# Mutating a helical minibinder against an Aha1-like domain

A loop phenylalanine, flanked by alanine and proline, gives this site an aromatic centre among glycines and charged side chains. The target is an Activator of Hsp90 ATPase homologue 1/2-like C-terminal domain-containing protein, and the binder has 94 residues.

Target sequence: MSEDRIESETLIAAPLERVWSLVAQPGFWVADKAGLPGTVAREGESMVARNSEHGDFPVRVEKVEPPTYLAYRWTSAFPGEELREDNSTLVEFTLTQEGEQTRLHVVESGFAALAGSQELRSQNRKDHSEGWPLELDALKTRAEQPSA

Starting binder: MSEEELEREYEREARRLLREARELFREYGLEEEFREILYYAAEGDKSKVRALLMEGRRETGDERFDRLYMEFRRKRNPEWRFFRRVAREFLREL

All structures and outcomes here are computed predictions, untested by experiment. Each design mutates the template, meaning the best binder so far.

## Asp66Tyr

Asp66Tyr is inferior to the starting template by the score. In binder helix 4, Asp66 hydrogen-bonds to target Ser117, including its backbone, and rests against Leu120. Tyrosine yields no reliable binding pose, perhaps because this spot suits a short hydrogen-bond acceptor.

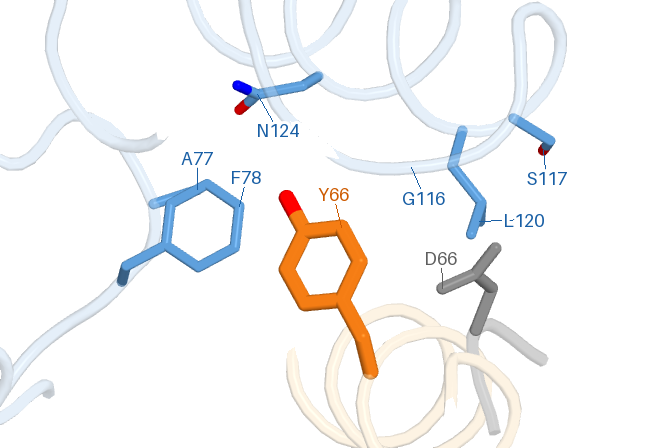
Asp66Tyr near target Ser117 and Leu120, with the old side chain gray, the new one orange and target residues blue. Here and below, any dashes link polar atoms that lie close in one sampled model; the description keeps to bonds found in a majority of the models.

## Tyr69Phe + Arg76Val

By the score, Tyr69Phe + Arg76Val is inferior. Phenylalanine lacks the hydroxyl with which Tyr69 bonds to the target's Ala77 backbone, and valine cannot reproduce the salt bridge from binder loop residue Arg76 to target Glu53. The pose is uncertain, and either loss could be responsible.

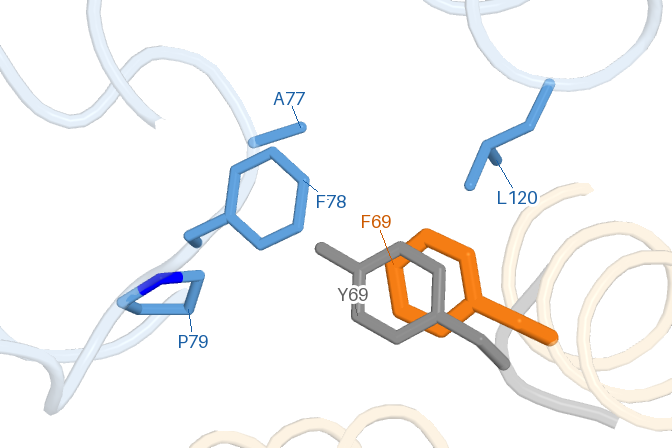
Tyr69Phe beside target Ala77, Phe78 and Leu120.

## Ala51Leu + Arg76Glu

Ala51Leu + Arg76Glu scores as inferior. Ala51, in binder helix 3, only grazes target Pro79, Gly80 and Glu81. Leucine may crowd that loop, while glutamate may repel target Glu53, but there is no dependable pose to check either idea against.

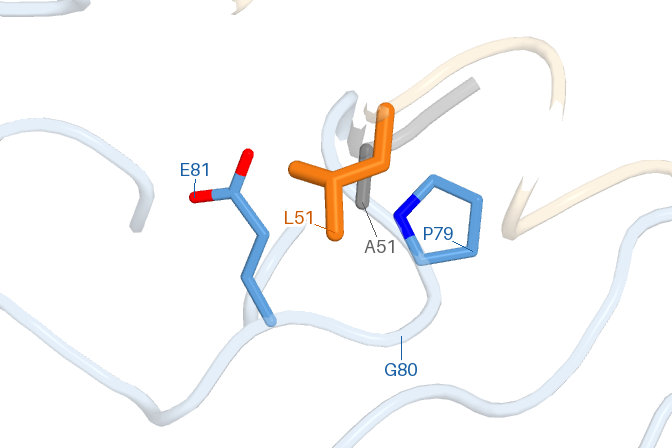
Ala51Leu beside target Pro79, Gly80 and Glu81.

## Ala51Gly + Arg58Glu

The pair Ala51Gly + Arg58Glu is inferior by the score. Binder Arg58 lies near the like-charged target Arg84, so reversing its charge looks helpful, yet the binder cannot be placed reliably. Glycine may destabilize helix 3, or glutamate may sit poorly near the target's acidic residues.

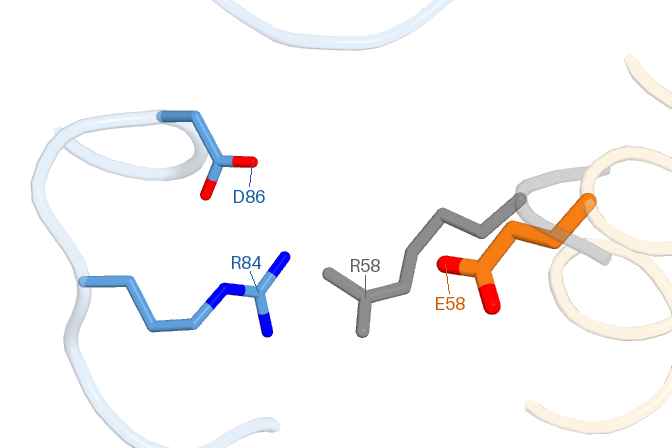
Arg58Glu near target Arg84 and Asp86.

## Arg57Leu + Arg76Met

Arg57Leu + Arg76Met is inferior by the score, so the starting binder remains the template. Arg57 only brushes target Gly116 and Ser117, whereas Arg76 pairs with target Glu53. Losing that charge pair plausibly explains the uncertain pose, although neither mutation is isolated.

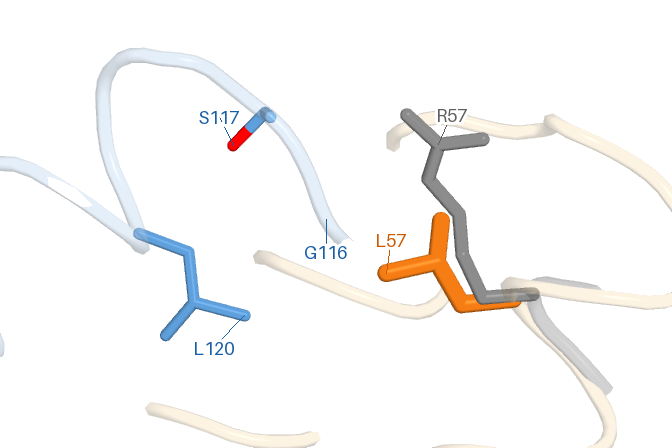
Arg57Leu laid onto the template's pose, near target Gly116, Ser117 and Leu120.

## Arg58Tyr

Arg58Tyr is far superior by the score and becomes the template. Where arginine faced another positive charge, tyrosine lies against target Glu81 and Arg84 and hydrogen-bonds to both. A neutral ring whose hydroxyl can donate and accept probably suits this mixed-charge patch. Along the same helix, Arg50 gains contacts with target Ala77 and Pro79, and Ala51 settles against target Gly80.

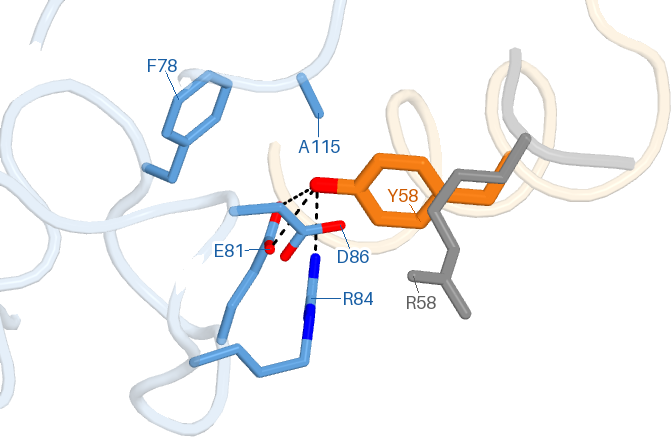
Arg58Tyr among target Phe78, Glu81 and Arg84.

## Ala51Ser

Against the new template, Ala51Ser is far inferior by the score. The alanine methyl fits against target Gly80, and with serine no trustworthy pose emerges. A hydroxyl in such close quarters may shed water without finding a replacement partner.

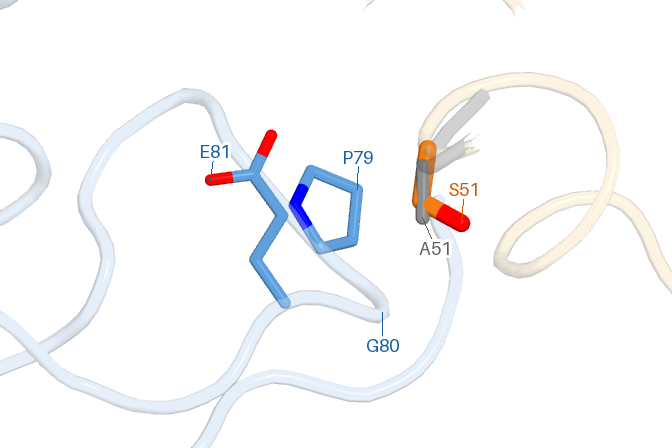
Ala51Ser next to target Pro79, Gly80 and Glu81.

## Arg50Phe + Tyr69His

Arg50Phe + Tyr69His is far superior by the score, and both mutations join Tyr58 in the template. Phe50 gives up arginine's hydrogen bonds to the backbone of target His54 and Ala77 but stays against Pro79, and aromatic rings often stack well on proline. His69 only skims target Ala77 and Leu120, losing tyrosine's hydrogen bond and packing.

Elsewhere, binder Lys46 and Arg73 lose salt bridges to target Glu53 and Asp127, and gain hydrogen bonds to the backbone of Ser52 and Ala77, respectively. Better packing on the proline could explain the gain, but the two mutations cannot be credited separately.

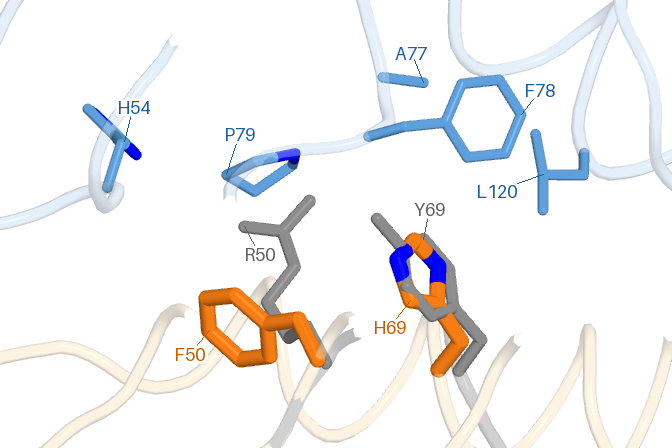
Arg50Phe + Tyr69His with target His54, Ala77, Pro79 and Leu120.

## Tyr58Phe

The score rates Tyr58Phe inferior. Without the hydroxyl, the hydrogen bonds to target Glu81 and Arg84 disappear, and the ring contacts target Ala115 instead. This suggests that tyrosine does more than relieve charge repulsion.

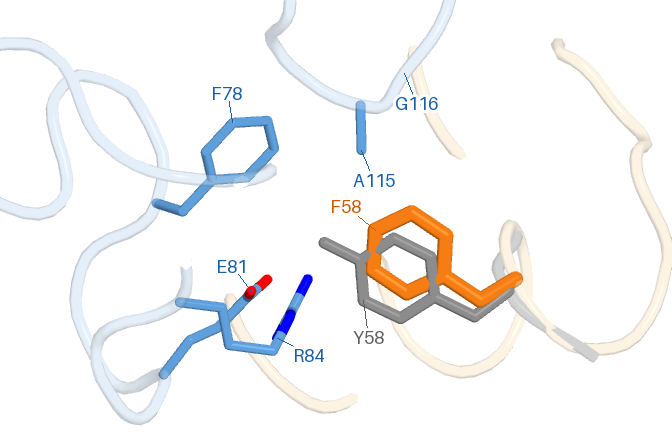
Tyr58Phe near target Glu81, Arg84 and Ala115.

## Ser47Thr + Ala51Glu

Ser47Thr + Ala51Glu comes out far inferior by the score. In helix 3, Thr47 keeps serine's bond to the target's Asp56 backbone and adds contact with Pro79. Glu51 loses alanine's fit against target Gly80 and brings negative charge near Glu81, making it the likelier, though unproven, cause.

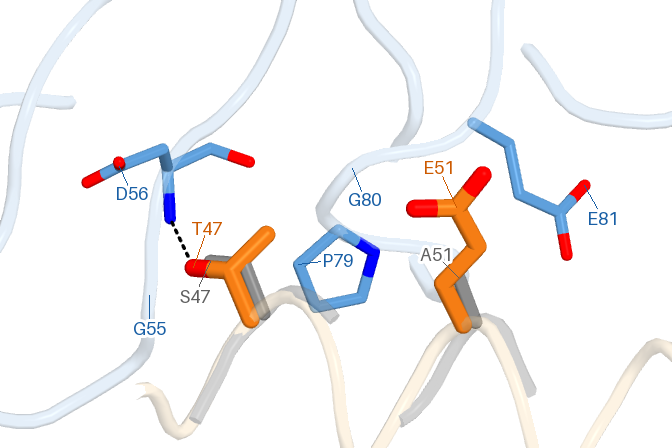
Ser47Thr + Ala51Glu with target Asp56, Pro79, Gly80 and Glu81.

## Met54Tyr

By the score, Met54Tyr is far inferior. From helix 3, flexible Met54 reaches the hydrophobic target residues Phe78 and Leu120. Tyrosine keeps Phe78 but trades Leu120 for Glu81 and Ala115. Binder Tyr58 loses its hold on target Glu81, which now lies near the like-charged binder Glu55. The bulkier ring appears to disrupt its neighbours.

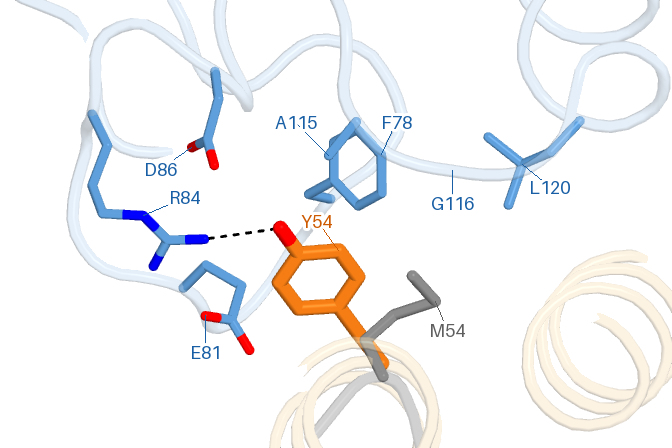
Met54Tyr among target Phe78, Glu81, Ala115 and Leu120.

## Phe50Ile + Asp66Glu

Phe50Ile + Asp66Glu is far inferior by the score. Ile50 fails to keep contact with target Pro79, while Glu66 still bonds to the target's Ser117 backbone but leaves Gly116 and Leu120. The binder shifts, and its Arg57, Glu63 and Arg73 also lose contacts. Both mutations preserve general chemical character, so shape and length probably matter at one or both positions.

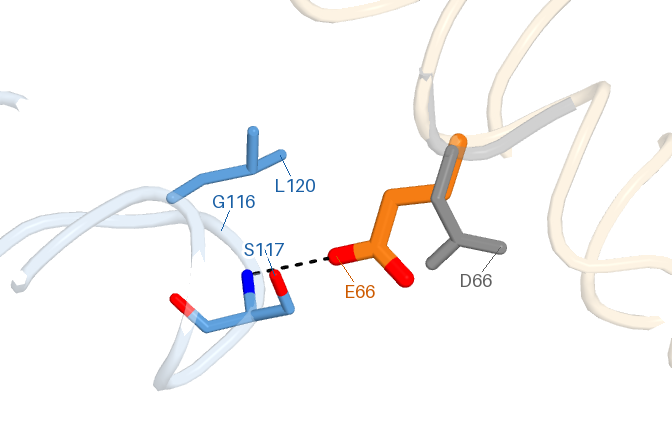
Asp66Glu near target Gly116, Ser117 and Leu120, with the template laid onto the new pose.

## Arg76Phe

Arg76Phe scores as far inferior. Arginine forms a salt bridge with target Glu53 and a hydrogen bond with His54, whereas phenylalanine finds no lasting contact. The backbone of binder Asn77 also loses its bond to Glu53. This acidic edge seems to call for a long, positive side chain.

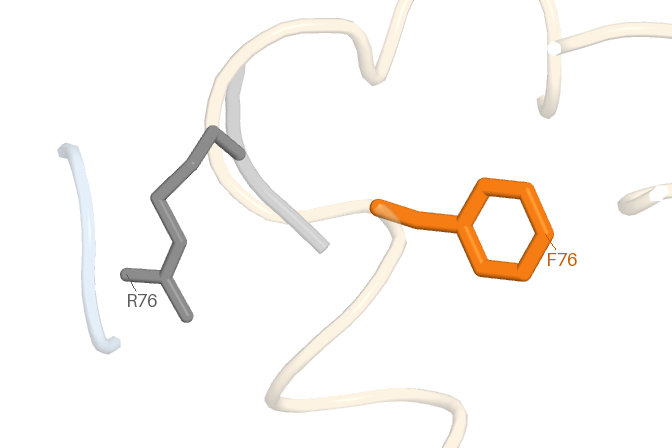
Arg76Phe with the template laid onto the new pose and no target residue close enough to draw.

## Arg67Met + Arg76Asn

The design with Arg67Met + Arg76Asn is inferior by the score. Binder position 67 makes no persistent target contact with either side chain. Asn76 loses target Glu53 and His54, suggesting that polarity cannot replace arginine's reach and charge, although Met67 could contribute indirectly.

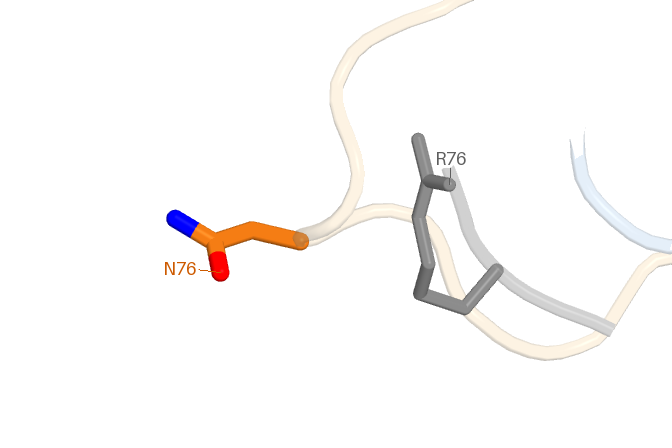
Arg76Asn with the template laid onto the new pose and no target residue within drawing range.

## Arg57Phe + Tyr58Phe

Together, Arg57Phe + Tyr58Phe are far inferior by the score. They replace the arginine resting on target Gly116 and remove the hydroxyl serving target Glu81 and Arg84, leaving no reliable pose. Since Tyr58Phe alone costs less, Arg57Phe probably adds its own penalty.

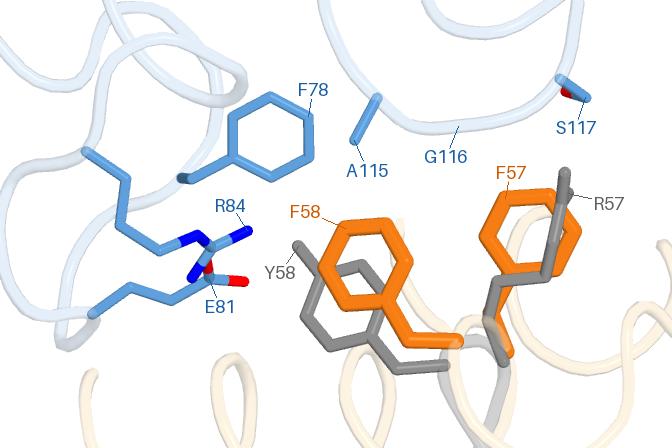
Arg57Phe + Tyr58Phe laid onto the template's pose, near target Glu81, Arg84 and Gly116.

## Glu63Met

Glu63Met is inferior by the score. Either side chain touches target Ser117 from helix 4, so the contacts do not explain the difference.

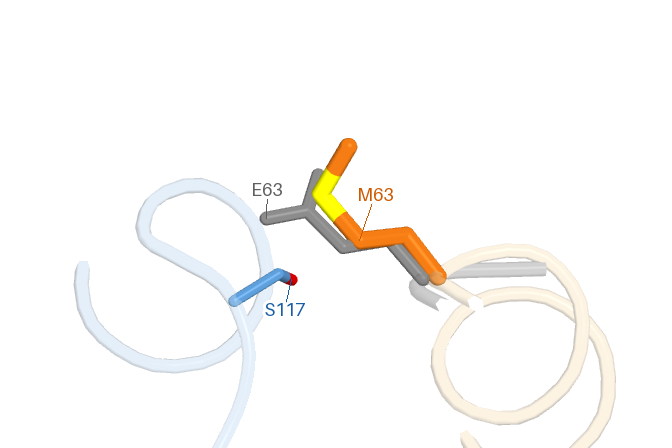
Glu63Met beside target Ser117.

## What this target wants from a binder

The best design carries Arg50Phe + Arg58Tyr + Tyr69His. It is far superior to the start by the score, and its interface is predicted with confidence.

Final binder: MSEEELEREYEREARRLLREARELFREYGLEEEFREILYYAAEGDKSKVFALLMEGRYETGDERFDRLHMEFRRKRNPEWRFFRRVAREFLREL

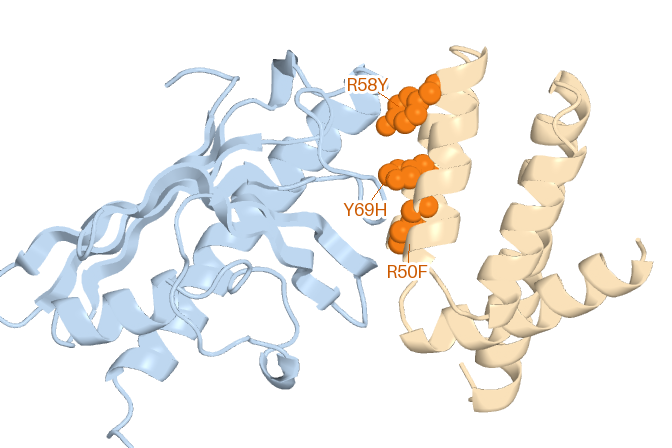
The final complex, with the target pale blue, the binder pale orange and the side chains from Arg50Phe + Arg58Tyr + Tyr69His as orange spheres.

Along binder helix 3, the predictions favor nonpolar side chains of the right size: Phe50 on target Pro79, Ala51 against Gly80, and Met54 across Phe78 and Leu120. Phe50 is supported only jointly with His69. Further along, they favor Arg57 beside target Gly116 and a tyrosine at 58 that hydrogen-bonds to target Glu81 and Arg84.

In helix 4, the favored design keeps Glu63 and the short Asp66 at target Ser117, Met70 on the target helix around Leu120, and Arg73 at the target's Ala77 backbone. Just beyond, binder Arg76 and Asn77 hold target Glu53.

The predictions argue against a polar residue at binder position 51, tyrosine at 54 or 66, a positive charge facing target Arg84, and giving up either the Tyr58 hydroxyl or the arginine at 76.